Q: The target is a bacteriophage minor capsid protein from Coriobacteriia: MAPDVMEAAKAAIEALGYGPVLLTRLAASRGHDDAVVLRPMPTADAVRHMDGTRRVGYVLQVIVKDTSEAKAMGDAYDLADALDGADLSSPTGSYGFTSAALYTEPQEITPPEGGPYLWEFRIKATITIEKG

The starting nanobody, numbered sequentially like the target, is: QVQLVESGGGLVQPGGSLRLSCVDSRSTLRIIVGNWYRQAPGKERELVAALLFRDRTDYADSVKGRFTISRDNAKNTVYLQMRDLKPEDTAVYYCNLVFLKILKPTPWGQGTQVTVSS

Modelled complex:
């Protein structure tokens, strides 16, 4: 019954030609030096309605991993631009979709020693979740 | 409703050329990815060429150097220019598109038949 916002975002990122797109924790992705990692973040702007539905800002962290610093940064900015305003409707109908918007601008994460460059941004998907 | 139309197929001799077109006349949204696939009798549908985000291109090994994918932004159309056609290129060709804002490939259209015979 969990909203599948990450799956919608994964499909969108793959449709743009980026990947592999991994839904694992960043540490678990160590075998992939060129990848996009998606992580859920704390929700924002939560509102509970009288009928038990919830309107929430489902925040996604998008992490671009690349052995090239310029490519990690460039891909992060390009993905942020493409996902801002994108239709992230649920492929399974697990939530109602209202809008998606850039939540935080691309910035570098401190890379692990000897590891690939990491750039991240966040997208907020405004969604409605039915009372389960 | 998105309605994709593939066109430009036909019967051609080996060594000939065709240009396929892929357009969705109902959409005014910007195309940001275009894919061409083909399906020969008895075979699975395979990717032939892709025009990806930031204009990166990807081609199947069997068509590299002979096929060129391109886009005309004014007509919101994706093309597949096929040159030096061979009998093994005979197939129904299908496209799909990814539009700005709607980052999901369009459903398959009817396709366009390409037949290469001597």
């Amino acid at each position: 019954m969990a909203p599948d916002v990450m799956e919608a975002a994964k499909a969108a990122i793959e449709a743009l030609g980026y990947g592999p797109v991994l839904l694992t924790r960043l540490a678990a992705s160590r075998g992939h030096d060129d990848a996009v990692v998606l992580r859920p973040m704390p929700t924002a702007d939560a509102v509970r309605h009288m009928d038990g539905t919830r309107r929430v800002g489902y925040v996604l962290q998008v992490i671009v991993k690349d052995t090239s610093e310029a490519k990690a940064m460039g891909d992060a900015y390009d993905l942020a631009d493409a996902l801002d305003g994108a239709d992230l409707s649920s492929p399974t109908g697990s939530y109602g979709f209202t809008s998606a918007a850039l939540y935080t601008e691309p910035q570098e994460i401190t890379p692990p020693e000897g590891g690939p460059y990491l750039w991240e941004f966040r997208i907020k998907a405004t969604i409605t979740i039915e009372k389960g | 409703q998105v309605q994709l139309v593939e066109s430009g197929g036909g019967l051609v001799q080996p060594g000939g050329s065709l240009r396929l077109s892929c357009v969705d006349s109902r959409s005014t949204l910007r195309i940001i990815v275009g894919n061409w696939y083909r399906q020969a009798p008895g075979k699975e549908r395979e990717l032939v060429a892709a025009l990806l985000f930031r204009d990166r291109t990807d081609y199947a090994d069997s068509v590299k150097g002979r096929f060129t994918i391109s886009r005309d932004n004014a007509k919101n159309t994706v093309y597949l220019q096929m040159r030096d056609l061979k009998p093994e290129d005979t197939a129904v060709y299908y496209c799909n598109l990814v539009f700005l804002k709607i980052l999901k490939p369009t459903p398959w259209g009817q396709g366009t038949q390409v037949t290469v015979s001597s």

A: Every complex described is a computed model, and every binding outcome is a prediction drawn from those models.

Q: What does Ile32Phe/Phe53Val/Leu103Glu do to the nanobody?

A: Predicted affinity falls steeply, and no reliable pose emerges. In the parent sequence, Ile32 (CDR1), Phe53 (CDR2) and Leu103 (CDR3) all rest against target Leu16. Resizing the first two and charging the last probably disrupts that nonpolar cluster, though the blame cannot be divided.

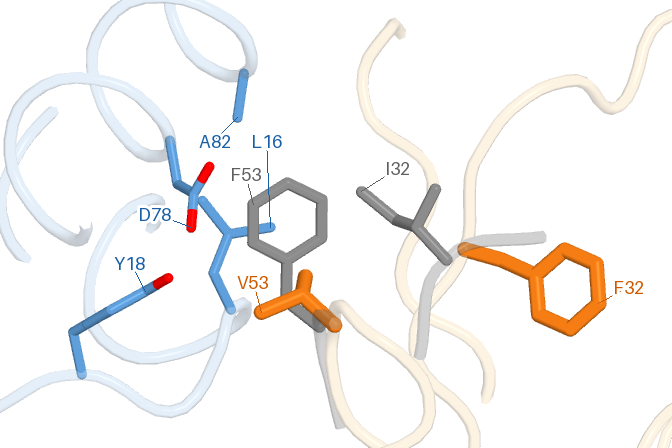
Ile32Phe and Phe53Val, overlaid on the earlier pose near Leu16, Tyr18, Asp78 and Ala82, with old side chains gray, new ones orange and target residues blue. Dashes in these pictures mark polar contacts in a single prediction; the text goes by what most predictions agree on, which may be fewer bonds.

Q: How about Arg54Asp/Ile102Tyr/Leu103Asn?

A: This is a far poorer predicted binder, with no dependable placement. Arg54 in CDR2 normally forms a salt bridge with target Asp78, which aspartate would likely repel. Asparagine puts a polar group where Leu103 meets the target's nonpolar Ala12, Leu16 and Ala86. The original Ile102 only grazes target Asp87.

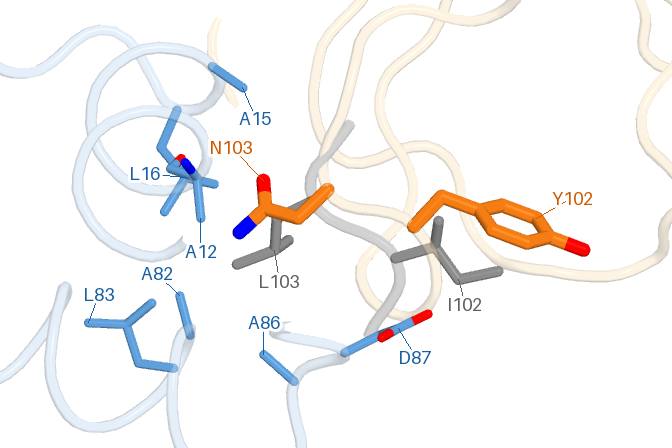
Ile102Tyr and Leu103Asn, overlaid on the earlier pose near target Ala12, Leu16, Ala86 and Asp87.

Q: And Ile32Ala/Lys101Phe/Leu103Pro?

A: It is predicted to impair binding. Ala32 hardly reaches target Leu16, and Pro103 loses that contact. Phe101 in CDR3 keeps the backbone hydrogen bond to target Asp87 and adds packing against Ala86. Thinner coverage of Leu16 plausibly explains the decline.

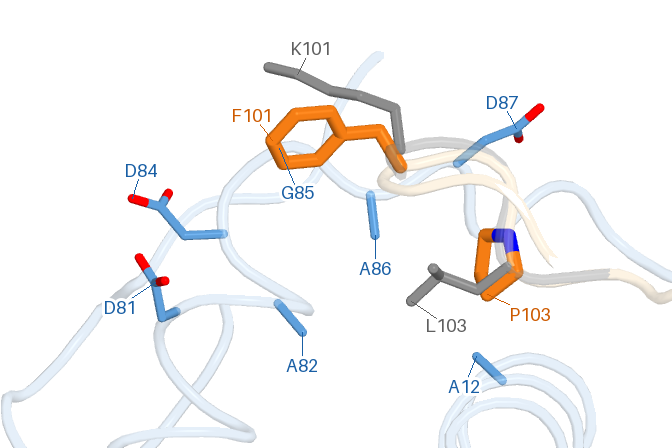
Lys101Phe and Leu103Pro beside target Ala12, Gly85, Ala86 and Asp87.

Q: What happens with Phe53Trp?

A: Predicted affinity rises, and this becomes the parent sequence. Like phenylalanine, Trp53 lies against target Leu16, Tyr18, Asp78 and Ala82, with a backbone hydrogen bond to Leu16. It also bonds to the Asp78 backbone, presumably through its ring NH. That may outweigh the binder's Ile32 loosening from Leu16.

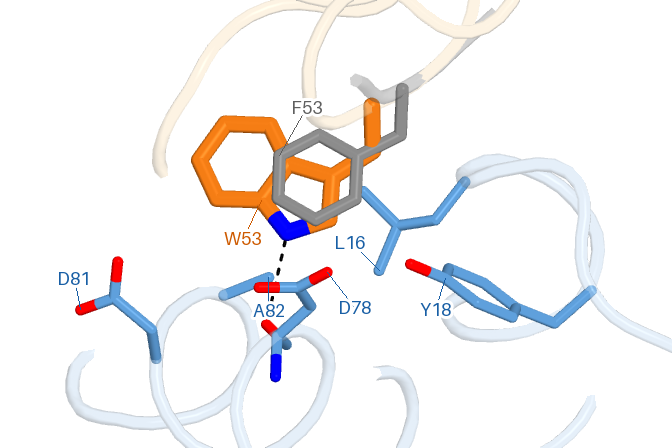
Phe53Trp among target Leu16, Tyr18, Asp78 and Ala82.

Q: What about Arg54Tyr?

A: The predicted effect is strongly negative, leaving the pose uncertain. With Trp53 present, Arg54 pairs with both Asp78 and Asp81 on a target helix. Neutral tyrosine cannot form those salt bridges, so this lone mutation suggests the positive charge matters.

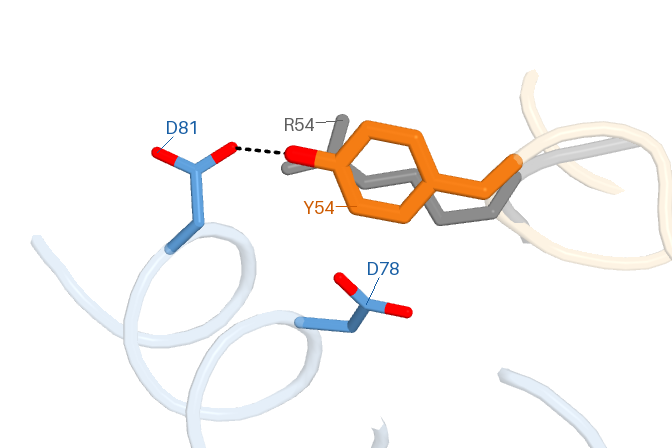
Arg54Tyr beside target Asp78 and Asp81.

Q: How does Ile102Pro/Leu103Ser/Pro105Ala fare?

A: Predicted affinity drops sharply, and the complex cannot be modeled with confidence. Small, polar serine is unlikely to replace Leu103 against target Ala12, Leu16 and Ala86. The parent's Pro105 leans on target Ala15, and removing it while adding proline at 102 could also reshape CDR3.

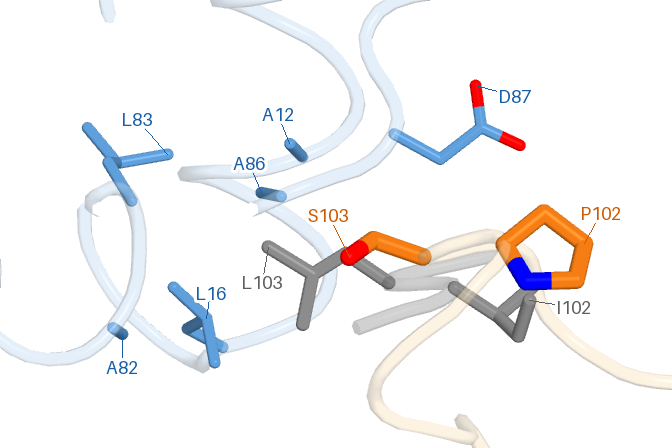
Ile102Pro and Leu103Ser, overlaid on the earlier pose near target Ala12, Leu16, Ala86 and Asp87.

Q: And Ile32Val/Leu103Ile?

A: Predicted binding is essentially unchanged, so the parent sequence stays. Val32 brushes target Leu16 just as Ile32 does, while Ile103 retains the contacts with Ala12, Leu16 and Ala86. That patch apparently accepts another hydrophobic side chain of leucine's size.

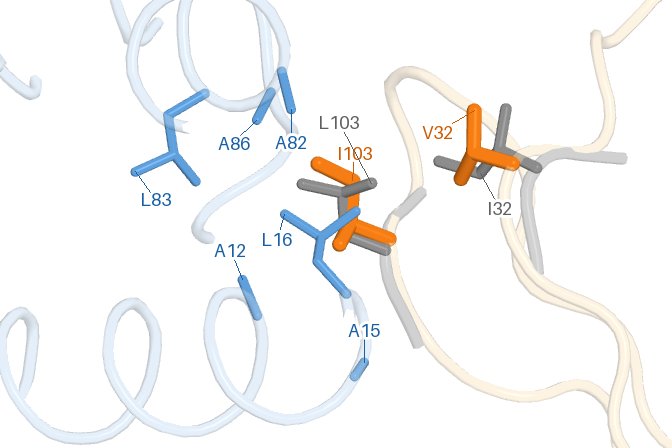
Ile32Val and Leu103Ile near target Ala12, Leu16 and Ala86.

Q: What comes of Trp53Phe/Val98Leu?

A: The variant is a poorer predicted binder. In CDR3, Leu98 extends valine's contact with target Ala15 to Leu16, and binder Lys104 gains a salt bridge with Asp87. However, position 53 loses its hydrogen bonds to the target's Leu16 and Asp78 backbone, which may cost more.

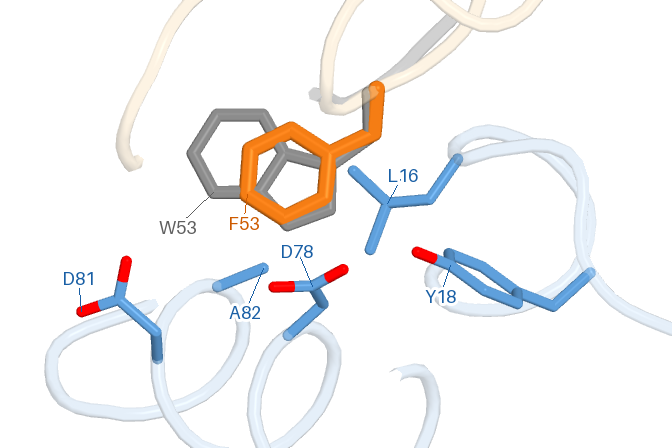
Trp53Phe beside target Leu16, Tyr18, Asp78 and Ala82.

Q: What does Leu52Met/Arg56Phe/Val98Leu do?

A: It is predicted to impair binding severely, with no trustworthy pose. In the parent's CDR2, Leu52 sits against target Gly17, while Arg56 hydrogen-bonds to the Leu16 and Gly17 backbone and contacts Tyr18. A phenylalanine side chain cannot donate those bonds, a possible cause, though the other mutations may contribute.

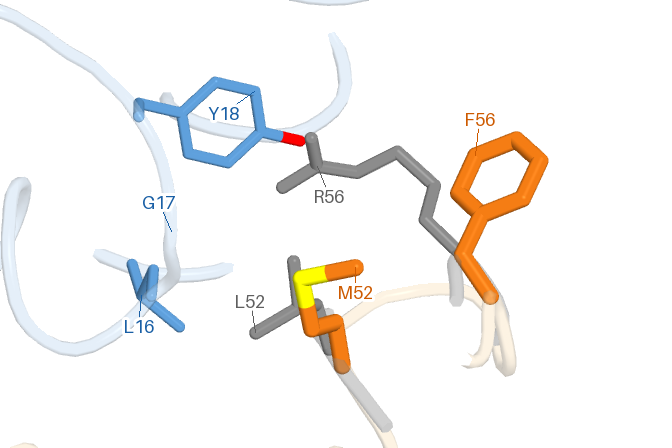
Leu52Met and Arg56Phe near target Leu16, Gly17 and Tyr18.

Q: And Trp53Tyr/Arg56Trp/Ile102His?

A: Predicted affinity falls a long way. Trp56 makes no lasting contact where arginine gripped the target backbone. Tyr53 preserves the aromatic packing but lacks the bond to target Asp78, and His102 still only skims Asp87. Binder Ile32 settles back onto Leu16, apparently too little to offset the lost hydrogen bonds.

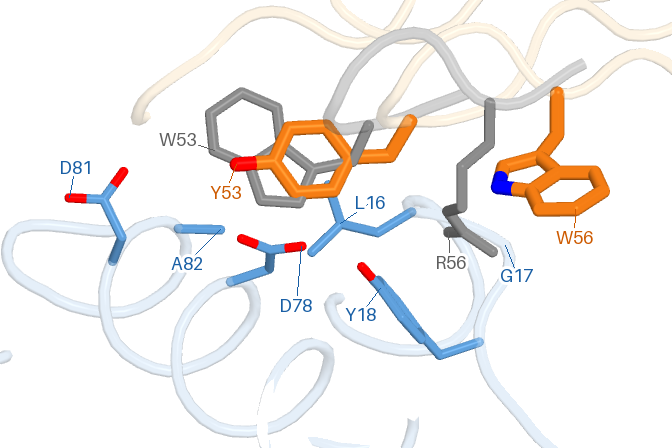
Trp53Tyr and Arg56Trp near target Leu16, Gly17, Tyr18 and Asp78.

Q: How about Arg30Ser/Leu100Arg/Lys101Phe?

A: The predicted effect is positive, and all these mutations carry forward. Leu100 in CDR3 has no stable contact, whereas Arg100 forms a salt bridge with target Asp81 and hydrogen-bonds to its backbone. Phe101 covers target Gly85 and keeps the backbone bond to Asp87. Position 30 in CDR1 stays off the interface, and binder Val98 leaves Ala15. The new CDR3 contacts are a plausible explanation, but no mutation is isolated.

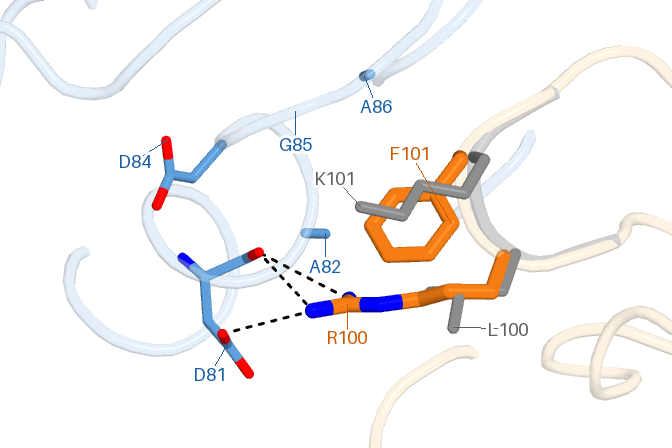
Leu100Arg and Lys101Phe beside target Asp81, Gly85 and Ala86.

Q: What happens with Leu52Ser/Trp53Phe?

A: Predicted affinity falls. Ser52 only brushes the target where leucine rested on Gly17, and Phe53 gives up the bond to Asp78. Binder Arg56 also loses its bond to the Leu16 backbone, although Val98 regains Ala15. Leu52 may help seat the surrounding loop.

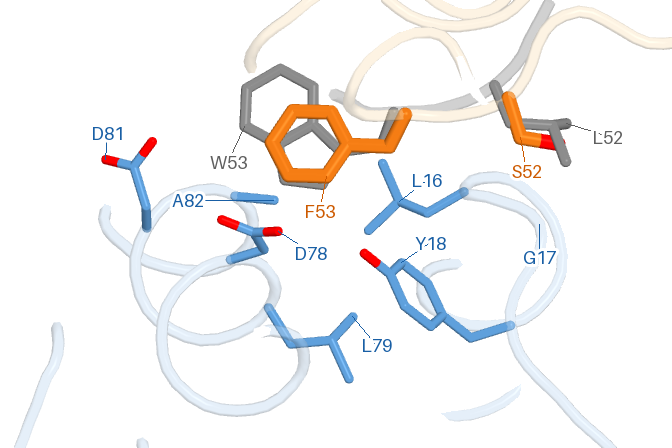
Leu52Ser and Trp53Phe near target Leu16, Gly17, Tyr18 and Asp78.

Q: And Ile32Leu/Trp53Phe?

A: This is a better predicted binder and becomes the parent sequence. Leu32 packs against target Leu16, which Ile32 scarcely reaches, and binder Val98 returns to Ala15. Phe53 loses the bond to Asp78 but keeps its packing and its backbone bond to Leu16. Tryptophan's extra bond therefore seems dispensable here, perhaps because leucine and phenylalanine fit well together around Leu16.

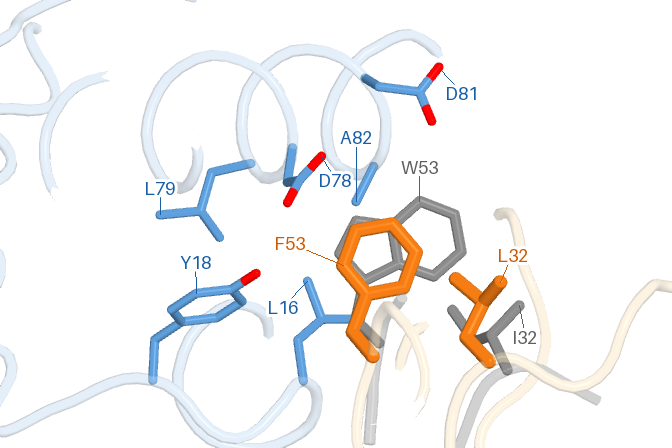
Ile32Leu and Trp53Phe beside target Leu16, Tyr18, Asp78 and Ala82.

Q: What about Leu52Asp/Arg100Lys?

A: The predicted effect is heavily negative. Asp52 loses leucine's contact with target Gly17, and Lys100 keeps the Asp81 salt bridge but not the backbone bond. CDR2 appears to shift: Phe53 leaves target Leu16 and Ala82, while Arg56 pairs with target Asp75, close to the like-charged Lys71. Binder Leu103 gains contact with Leu83, which apparently does not compensate.

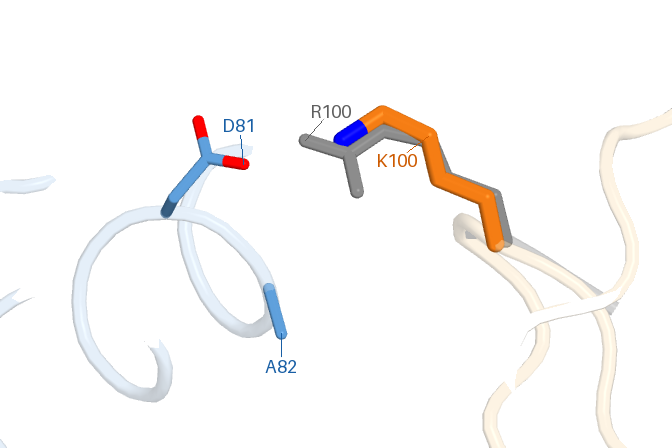
Arg100Lys beside target Asp81 and Ala82.

Q: How does Arg56Val/Arg100Lys/Leu103Val fare?

A: It is a much poorer predicted binder. Val56 makes none of arginine's contacts with target Leu16, Gly17 and Tyr18. Lys100 still bonds to the Asp81 backbone, but both it and binder Arg54 lose their salt bridges to that residue. Val103 retains leucine's partners, so the polar losses are the likelier cause.

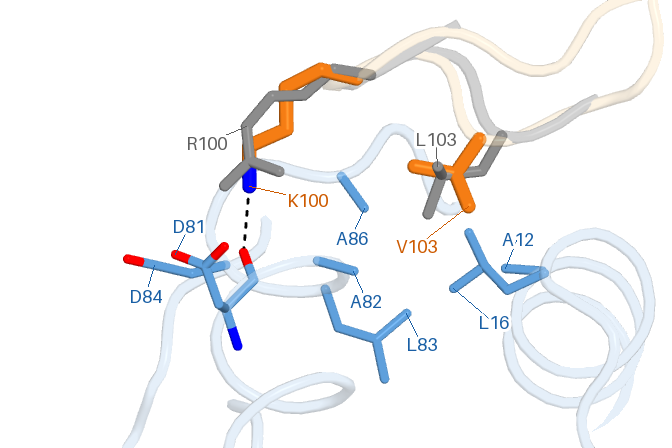
Arg100Lys and Leu103Val near target Ala12, Leu16, Asp81 and Ala86.

Q: Which design is best overall?

A: The one carrying Arg30Ser/Ile32Leu/Leu100Arg/Lys101Phe, with Phe53 restored. Its predicted affinity is far above the starting design's, and its interface is modeled with confidence: QVQLVESGGGLVQPGGSLRLSCVDSRSTLSILVGNWYRQAPGKERELVAALLFRDRTDYADSVKGRFTISRDNAKNTVYLQMRDLKPEDTAVYYCNLVFRFILKPTPWGQGTQVTVSS

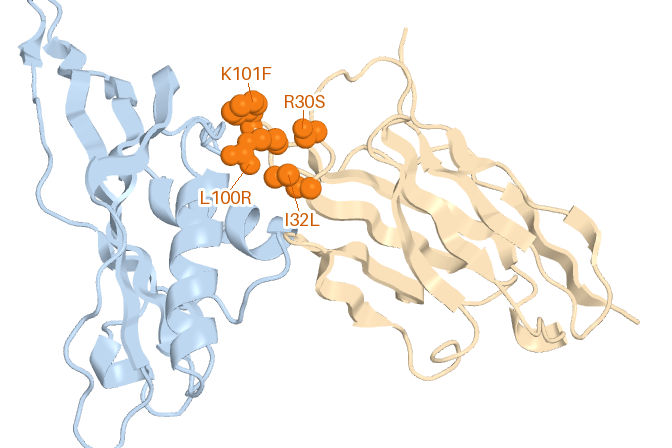
The whole final complex, with the target pale blue, the binder pale orange and side chains that differ from the start as orange spheres.

Q: What does this target want from a binder?

A: The predictions favor a hydrophobic cluster around target Leu16, made by binder Leu32, Val33, Phe53 and Leu103, with Leu52 on Gly17 and Val98 on Ala15. Position 53 suits phenylalanine or tryptophan, apparently depending on its surroundings, and 103 tolerates isoleucine.

Around that cluster, they favor arginines: Arg54 for target Asp78 and Asp81, Arg100 for Asp81, and Arg56 for the Leu16 and Gly17 backbone. Position 101 bonds to Asp87 through its backbone, while its phenylalanine ring covers Gly85.

The models argue against replacing these arginines, putting polar or charged residues at 52 or 103, or thinning the packing around Leu16. Among those warnings, only Arg54Tyr rests on a single mutation, so the others are inferences from combinations.